Biochemist: The target is the damage-inducible protein DinB from Pseudomonadota, possibly just one domain of it, with this sequence: MSATELLLKMFRYQAWANVELLDAMNGLSAEHHTAERHLATRLMNHCLVVNRIFAAHLIGERHHFASDNTPDTPTLTELRAGLTAVDHWYLDYVGAATPAMLSESVPFAFTDGDNGYMTREEMLTHVVTHGGYHRGEVGRILVQVSNGSEQGIKLPWDTYAVHLHTTEPSRRLRGQALLPEAVHTGQ

The starting design is a 68-residue minibinder: MDLSFEELKILILKISNYFLKAMINNKDYDEEAFDLYIEFSEAIYKGDEEKAKKLFKKIKKKLKPLFQ

Structure prediction before any mutation:
Amino acid sequence: MSATELLLKMFRYQAWANVELLDAMNGLSAEHHTAERHLATRLMNHCLVVNRIFAAHLIGERHHFASDNTPDTPTLTELRAGLTAVDHWYLDYVGAATPAMLSESVPFAFTDGDNGYMTREEMLTHVVTHGGYHRGEVGRILVQVSNGSEQGIKLPWDTYAVHLHTTEPSRRLRGQALLPEAVHTGQ
Amino acid sequence: MDLSFEELKILILKISNYFLKAMINNKDYDEEAFDLYIEFSEAIYKGDEEKAKKLFKKIKKKLKPLFQ
Repeated sequence: MSATELLLKMFRYQAWANVELLDAMNGLSAEHHTAERHLATRLMNHCLVVNRIFAAHLIGERHHFASDNTPDTPTLTELRAGLTAVDHWYLDYVGAATPAMLSESVPFAFTDGDNGYMTREEMLTHVVTHGGYHRGEVGRILVQVSNGSEQGIKLPWDTYAVHLHTTEPSRRLRGQALLPEAVHTGQ
Repeated sequence: MDLSFEELKILILKISNYFLKAMINNKDYDEEAFDLYIEFSEAIYKGDEEKAKKLFKKIKKKLKPLFQ
């Protein structure tokens, strides 16, 4: 499997996971969980801004973000639309990438003003891993609110294995015997 | 005009970067045109060239300045 094929799977997963998480965040009541909803929204908006900044670097375009988040907090509807749009941009970008493009080093300005470089593959890997990092923080907020016994909160089930089994349900053997290799490695 | 599948893939990037430039400059964009672009991209990655050509004609109308 090439790096392009792996990255495409990772960005398909991230696009799915962001939608699943944003839909779960709608369960945070604006009346009863204002602070939790605000913090979760701020965390995912930070992901959106970082994803847009890295997209600008990947195509050599100037961006106009003053920091790694915005002063204003979007609505969940606006945030979901923004993440869906930039996630789709990454799918198109990776889908057209060649191994040579992915190995190229790109000059990169850090938000503190220092310069460095990363390969395109390293930038794309950062976008995926960084998204996972902050989705984990939002997931923790949702669990804490759910433990306060609000029945309407859907918890996120947004890990990579869940993505595979949800989008390709034939992977789950449901009552069938496991393959011998899987049993030996099943811990 | 008959566009090859590879030419249609190049047009995906042109269209996707048009929307990205709006996003990184905090500019609004036509949401109907964006939805057509998503369908176009999906059609190309599924290999549905006839659907992709039909959708591109609609996108070209919506985004005339990009394709002048």

How does it sit?

Structural biologist: All structures and binding changes here come from computer predictions, with nothing measured at the bench. Two binder helices lie against a mostly helical patch of the target. On the first, Leu20 touches the target's Ala55, Ile59 and Trp89, Asn17 hydrogen-bonds to Trp89, and Lys21 forms a salt bridge with Glu61 in a loop. On the second, Tyr37 and Ser41 meet the target's His88 and Asp92.

Biochemist: The first mutant combines I12L and S16A on the first helix. The binder's Ile12 rests against the target's Asp92, while Ser16 only grazes Trp89 and Asp92. What happens?

Structural biologist: It is predicted to bind better and becomes the parent, the design that further changes build on. Leu12 and Ala16 both touch Asp92, though the binder's Met23 loses contact with the target's Arg52. Leucine and alanine favor helices more than the residues they replace, which may help, but neither can be credited separately.

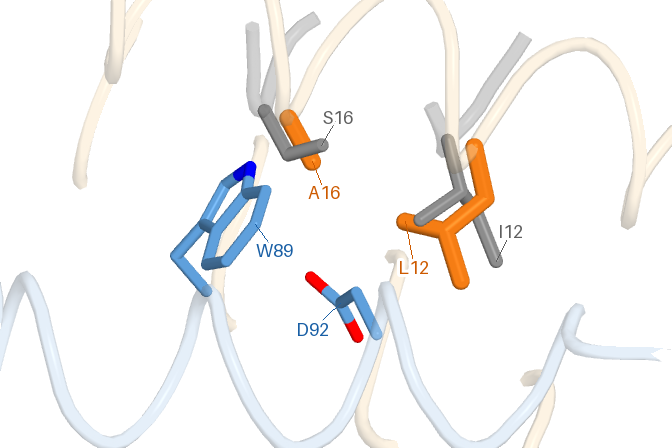
I12L and S16A beside Trp89 and Asp92, with old side chains in gray, new ones in orange and target residues in blue. Throughout, dashed lines are the polar contacts of just the one model drawn; a bond that most other predictions lack is treated as absent in the text.

Biochemist: What about N17G? In the parent, Asn17 touches the target's Ile59 and hydrogen-bonds to Trp89.

Structural biologist: Predicted binding is far weaker, so Asn17 stays. Glycine hardly reaches Trp89, and both the hydrogen bond and the Ile59 contact disappear. Those losses probably matter, and glycine's flexibility may also loosen the helix.

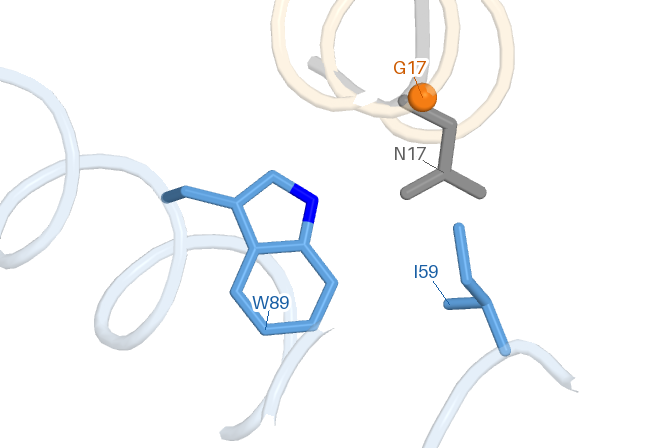
N17G with the target's Ile59 and Trp89.

Biochemist: L13R replaces a first-helix leucine that now lies against the target's Tyr93.

Structural biologist: That mutant is predicted to bind worse and is dropped. Arg13 touches Ala96 instead, and Met23 regains Arg52. The arginine finds no salt bridge, so it seems to give up a hydrophobic contact without a partner for its charge.

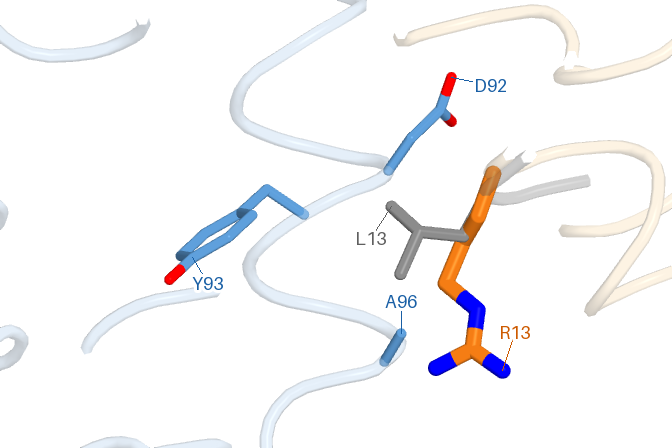
L13R near the target's Asp92, Tyr93 and Ala96.

Biochemist: Further along that helix, Asn25 hydrogen-bonds to His64 in the target's loop. How does N25D fare?

Structural biologist: Predicted binding is about the same, and the parent stands. Asp25 only brushes His64, and Lys21 loses some close contact with Glu61. The hydrogen bond to His64 apparently contributes little.

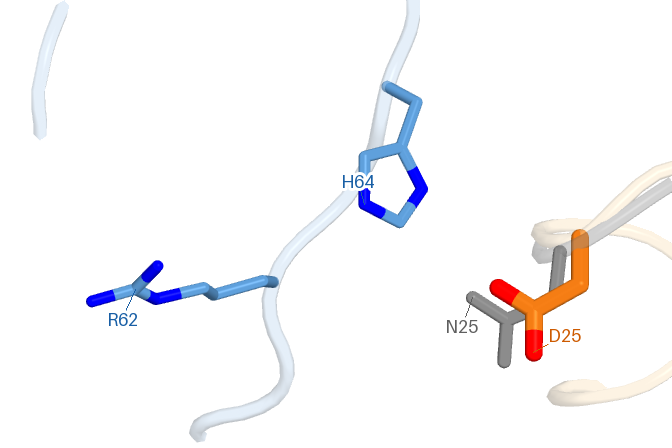
N25D beside the target's Arg62 and His64.

Biochemist: Now N25H changes that same His64 partner, together with F34Y on the second helix, where Phe34 touches the target's Ala85.

Structural biologist: This pair is predicted to bind better, and both changes enter the parent. His25 hydrogen-bonds to Glu61, while Tyr34 scarcely meets Ala85. The binder's Ile24 also trades contact with Arg52 for His63. Histidine can donate a hydrogen bond to a carboxylate, making that a plausible source of the gain, but the tyrosine could contribute too.

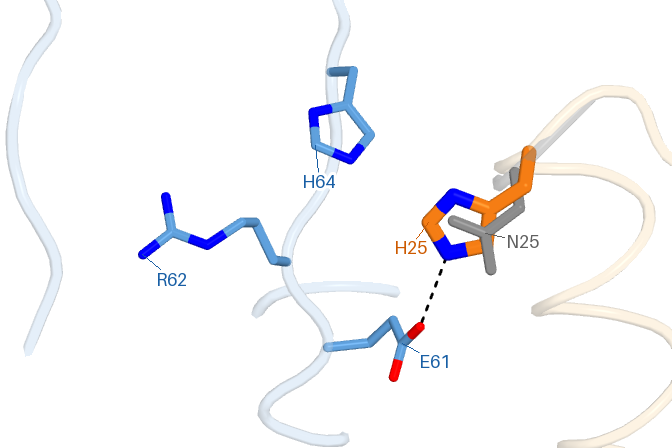
N25H with the target's Glu61, Arg62 and His64.

Biochemist: Leu12 sits against the target's Asp92. What does L12E do?

Structural biologist: It weakens predicted binding, so leucine remains. Glu12 still touches Asp92, but now negative charges lie close together, and their repulsion is the likely cost.

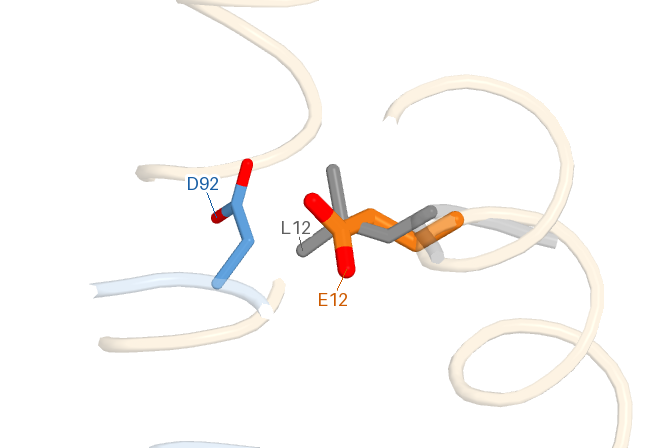
L12E next to the target's Asp92.

Biochemist: Then comes Y45W on the second helix. Tyr45 touched the target's Asp92 at the start, but has no consistent target contact in the current parent.

Structural biologist: Predicted binding is stronger, and Trp45 is carried forward. It hydrogen-bonds to Asp92 and lies against Gly95 and Ala96. Such small residues leave the target's helix surface accessible, which probably suits a broad, flat indole ring that also brings its own hydrogen-bond donor.

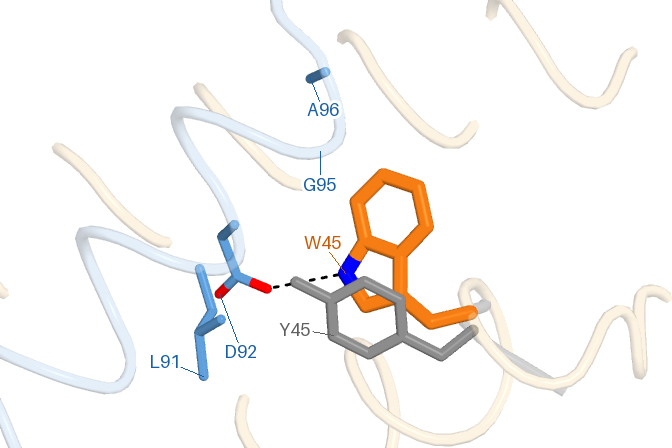
Y45W with the target's Leu91, Asp92, Gly95 and Ala96.

Biochemist: K21L alters the lysine that touches the target's Ile59 and Glu61 and forms the salt bridge with Glu61.

Structural biologist: There is little change in predicted binding, and the parent keeps lysine. Leu21 still touches both residues, without the salt bridge. His25 swaps its Glu61 hydrogen bond for contact with His64, Leu20 loses Ile59, and Leu13 picks up Asp92. Either the polar links to Glu61 are worth little, or the new contacts make up for them.

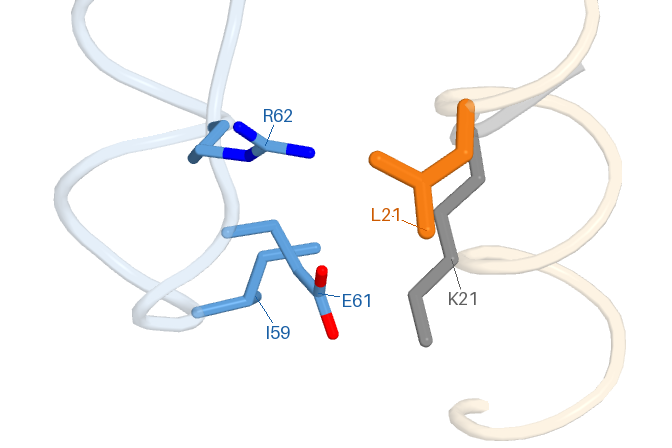
K21L beside the target's Ile59, Glu61 and Arg62.

Biochemist: And M23S? That first-helix methionine rests on the target's Ala85.

Structural biologist: The mutant is predicted to bind about as well as the parent, and is not adopted. Ser23 gives up Ala85 and hydrogen-bonds to the target's Arg52. A small polar contact appears able to stand in for the hydrophobic one.

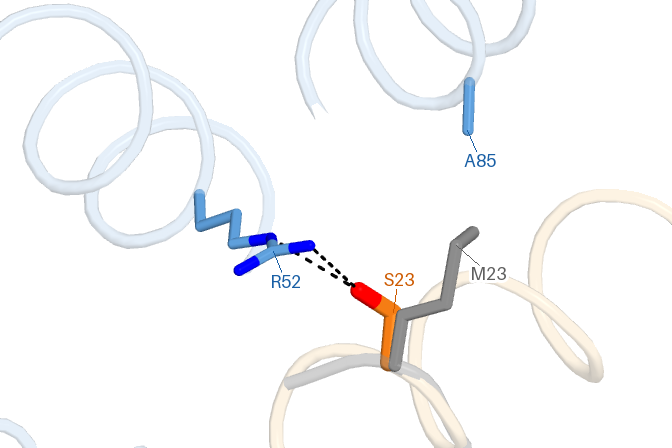
M23S with the target's Arg52 and Ala85.

Biochemist: L20I comes with I24V. Leu20 contacts the target's Ala55, Ile59 and Trp89, and Ile24, a helical turn away, contacts Ala56.

Structural biologist: Predicted binding is essentially unchanged, so the parent stays. Ile20 keeps Ala55 and Trp89 but loses Ile59, while Val24 touches Arg52, Ala56 and His63. Among other shifts, His25 gains a hydrogen bond to the Arg62 backbone and Lys21 loses its salt bridge. This patch seems to accept some reshaping when the side chains remain aliphatic.

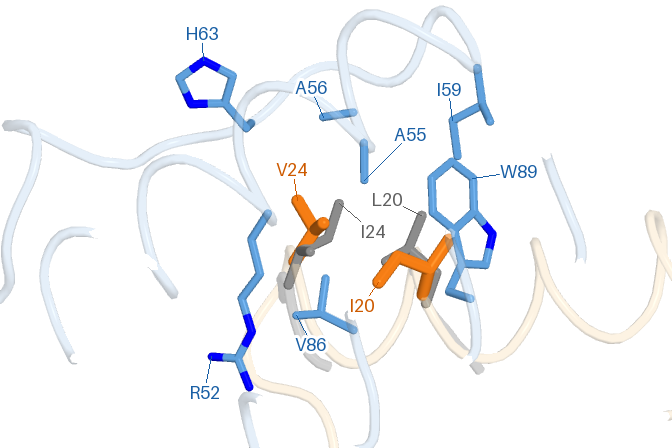
L20I and I24V among the target's Arg52, Ala55, Ala56, Ile59, His63 and Trp89.

Biochemist: What about L13F with L20R? Leu13 now touches the target's Tyr93 and Ala96, and Leu20 has its Ala55, Ile59 and Trp89 contacts.

Structural biologist: That mutant is predicted to bind much worse, and neither change is kept. Phe13 touches Ile59, Trp89 and Tyr93. Arg20 retains Trp89 and forms a salt bridge with Glu61, but leaves Ala55 and Ile59, and the binder's Asn17 and Lys21 lose Ile59 too. I suspect the charge in a hydrophobic patch, although the bulkier phenylalanine may share the blame.

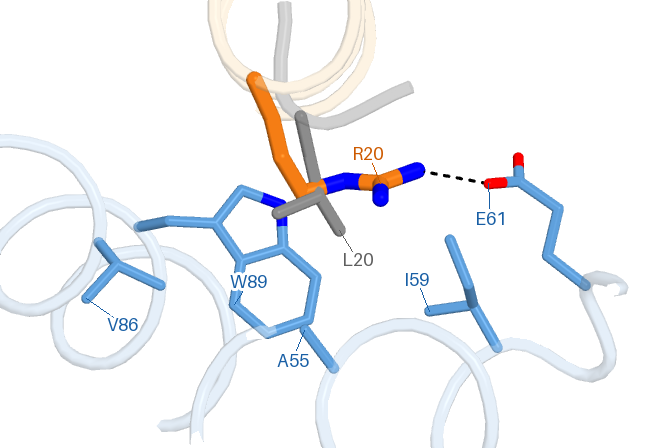
L20R with the target's Ala55, Ile59, Glu61 and Trp89.

Biochemist: On the second helix, Ser41 hydrogen-bonds to the target's His88 and Asp92. How does S41R compare?

Structural biologist: Predicted binding is much weaker, and serine stays. Arg41 hydrogen-bonds to His88 and forms a salt bridge with Asp92, which sounds attractive. However, the binder's Tyr37 loses His88, Trp45 loses its hydrogen bond to Asp92, and Lys21 loses its salt bridge. The long side chain probably crowds a spot where serine fits neatly.

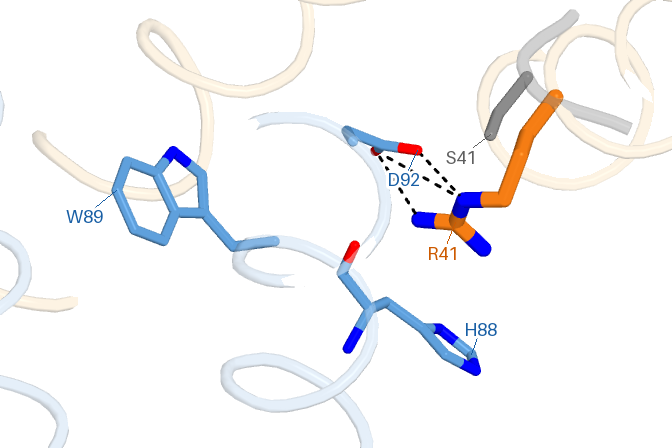
S41R against the target's His88, Trp89 and Asp92.

Biochemist: N17D and Y37F involve both helices. Asn17 touches the target's Ile59 and hydrogen-bonds to Trp89, while Tyr37 lies against His88 and hydrogen-bonds to Asp92.

Structural biologist: Together they are predicted to bind far worse, and the parent is retained. The mutant cannot be placed reliably on the target, so its contacts are unknown. Chemically, phenylalanine lacks the hydroxyl that bonded to Asp92, and aspartate puts a charge beside hydrophobic residues. Either or both could be responsible.

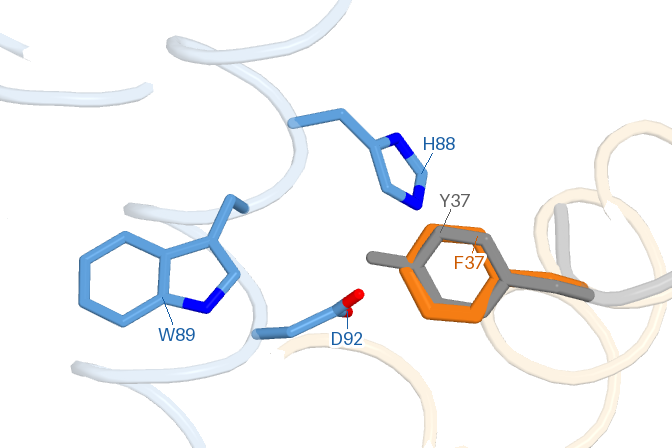
Y37F, with the mutant laid onto the parent's pose, near the target's His88, Trp89 and Asp92.

Biochemist: Next are H25W and Y34L. His25 hydrogen-bonds to the target's Glu61, and Tyr34 only skims Ala85.

Structural biologist: Predicted binding is weaker, so both are set aside. Trp25 lies along the target's Arg62, His63 and His64 and hydrogen-bonds to the Arg62 backbone. Leu34 touches Ala85, and the binder's Ile24 gains contacts with His64 and Phe65. Meanwhile the Glu61 bond goes, Leu13 and Trp45 lose Ala96, and Asn17 loses Ile59. A closer fit at the loop may come at the expense of the rest of the interface.

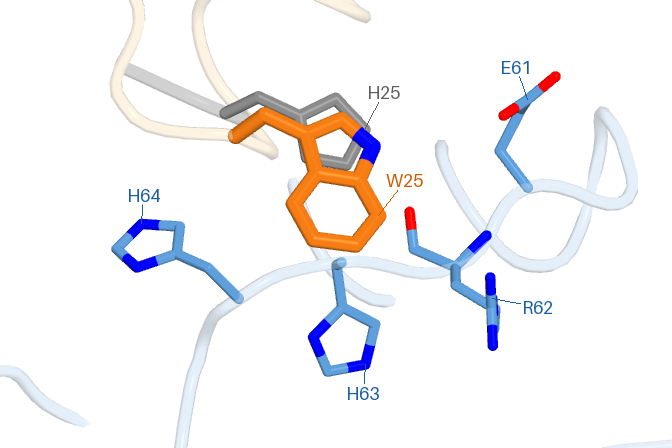
H25W along the target's Glu61, Arg62, His63 and His64.

Biochemist: What of L12Q with M23L? Leu12 touches the target's Asp92, and Met23 touches Ala85.

Structural biologist: The pair is predicted to bind worse and is not carried forward. Gln12 adds a hydrogen bond to Asp92, while Leu23 makes only glancing contact with Arg52 and Ala85. Trp45 shifts from Gly95 and Ala96 to His88 and Leu91, and Lys21 loses its salt bridge. Those shifts may outweigh the new bond, but the contacts do not reveal which change causes them.

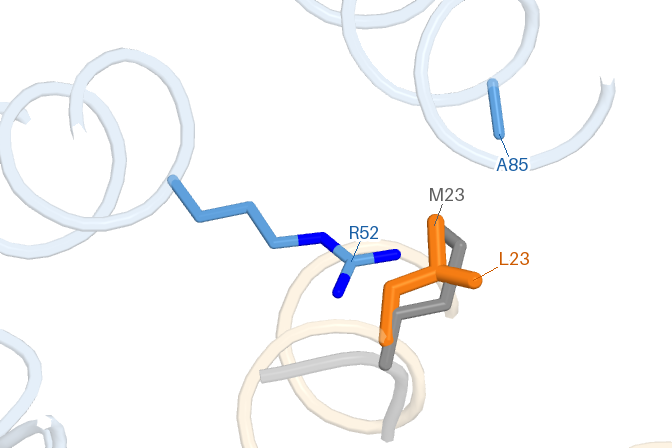
M23L with the target's Arg52 and Ala85.

Biochemist: L20P and K21M change adjacent residues. Leu20 lies against the target's Ala55, Ile59 and Trp89, and Lys21 touches Ile59 and pairs with Glu61.

Structural biologist: Predicted binding is far weaker, and the parent holds. Pro20 keeps only Trp89. Met21 touches Ile59 and Glu61 without a salt bridge, and His25 switches from Glu61 to His64. Since leucine was tolerated at position 21, proline is the likelier cause: it covers less surface and lacks the backbone NH that a helix needs.

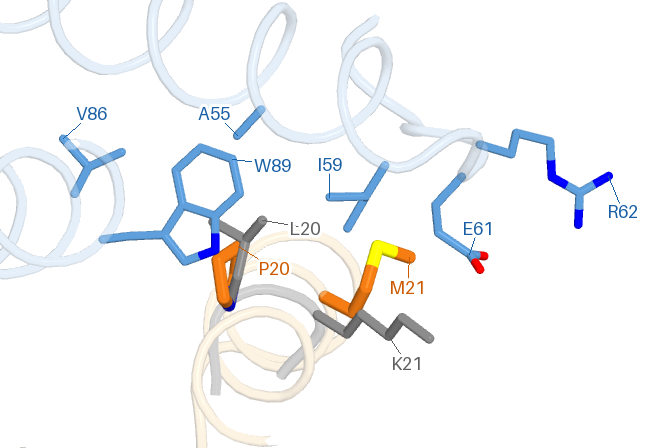
L20P and K21M near the target's Ala55, Ile59, Glu61 and Trp89.

Biochemist: Now K21Y is combined with S41R. Lys21 has those Ile59 and Glu61 contacts, and Ser41 bonds to the target's His88 and Asp92.

Structural biologist: This mutant is predicted to bind much worse and is discarded. Tyr21 touches Glu61 but not Ile59. Arg41 again pairs with Asp92, and again Tyr37 loses His88 and Trp45 loses its hydrogen bond. S41R alone caused a large predicted loss, so this says little about tyrosine at position 21.

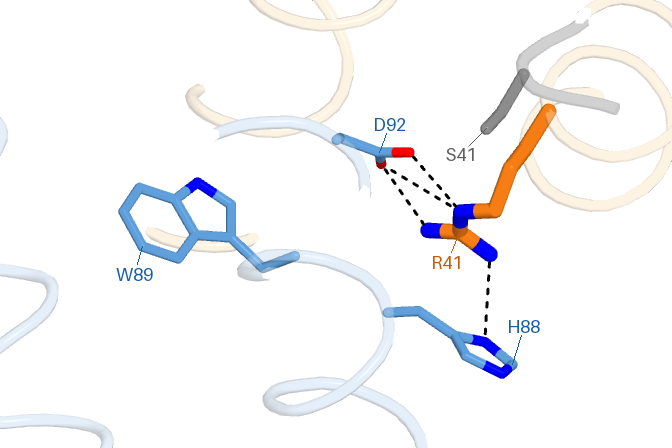
S41R in this double mutant, with the target's His88, Trp89 and Asp92.

Biochemist: And L20G with K21H? Again the starting point is Leu20 on the target's Ala55, Ile59 and Trp89, and Lys21 on Ile59 and Glu61.

Structural biologist: Predicted binding is much weaker, so neither is retained. His21 hydrogen-bonds to Glu61, but Gly20 has just a faint contact with Trp89. Nearby binder residues rearrange, with Ile24 reaching Ala55, and Ser41 loses its bond to His88. Removing leucine probably leaves a hydrophobic gap and a floppier helix, though histidine's share is not separated.

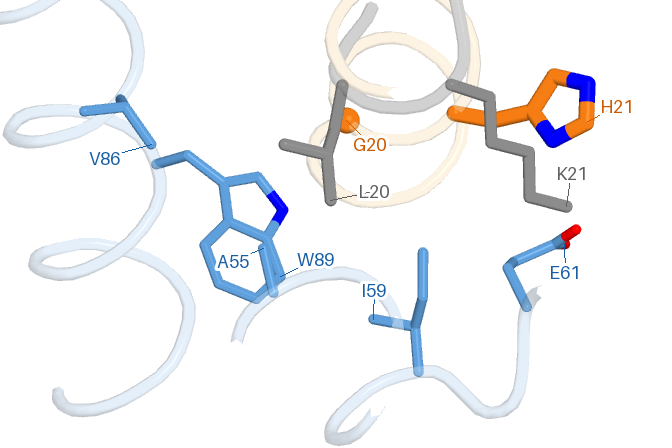
L20G and K21H with the target's Ala55, Ile59, Glu61 and Trp89.

Biochemist: Which design is best overall?

Structural biologist: The parent carrying I12L, S16A, N25H, F34Y and Y45W. It is predicted to bind far better than the starting design, and its modelled interface is confident. Its sequence is: MDLSFEELKILLLKIANYFLKAMIHNKDYDEEAYDLYIEFSEAIWKGDEEKAKKLFKKIKKKLKPLFQ

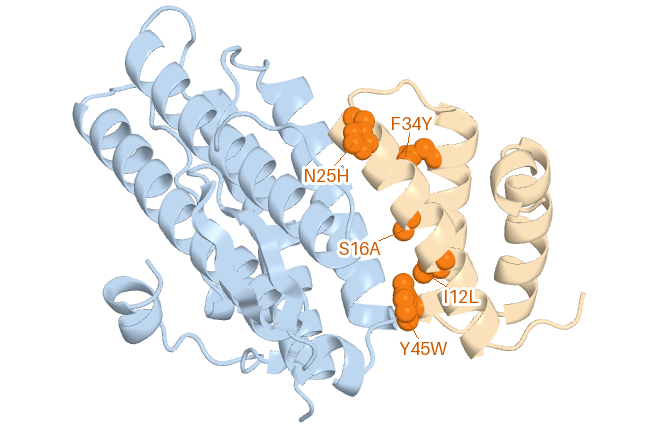
The final complex, with the target in pale blue, the binder in pale orange and side chains that differ from the start as orange spheres.

Biochemist: So what does this target want from a binder?

Structural biologist: On the first helix, the predictions favor an aliphatic side chain at position 20 against the target's Ala55, Ile59 and Trp89, with Asn17 hydrogen-bonding to Trp89. Leucines suit positions 12 and 13, beside Asp92 and the Tyr93 and Ala96 surface respectively. On the second helix, they favor a small Ser41 and neighboring Tyr37 engaging His88 and Asp92, with Trp45 bonding to Asp92 and covering Gly95 and Ala96. Positions 21 and 23 look more forgiving. Ala16, His25 and Tyr34 belong to the best design, but each arrived with another change.

The predictions argue against a negative charge at 12, arginine at 13 or 41, and glycine at 17. Arginine, proline and glycine at 20 also look unfavorable, though each appeared only in a double mutant. A new salt bridge or hydrogen bond is no guarantee of stronger predicted binding when the surrounding contacts are disturbed.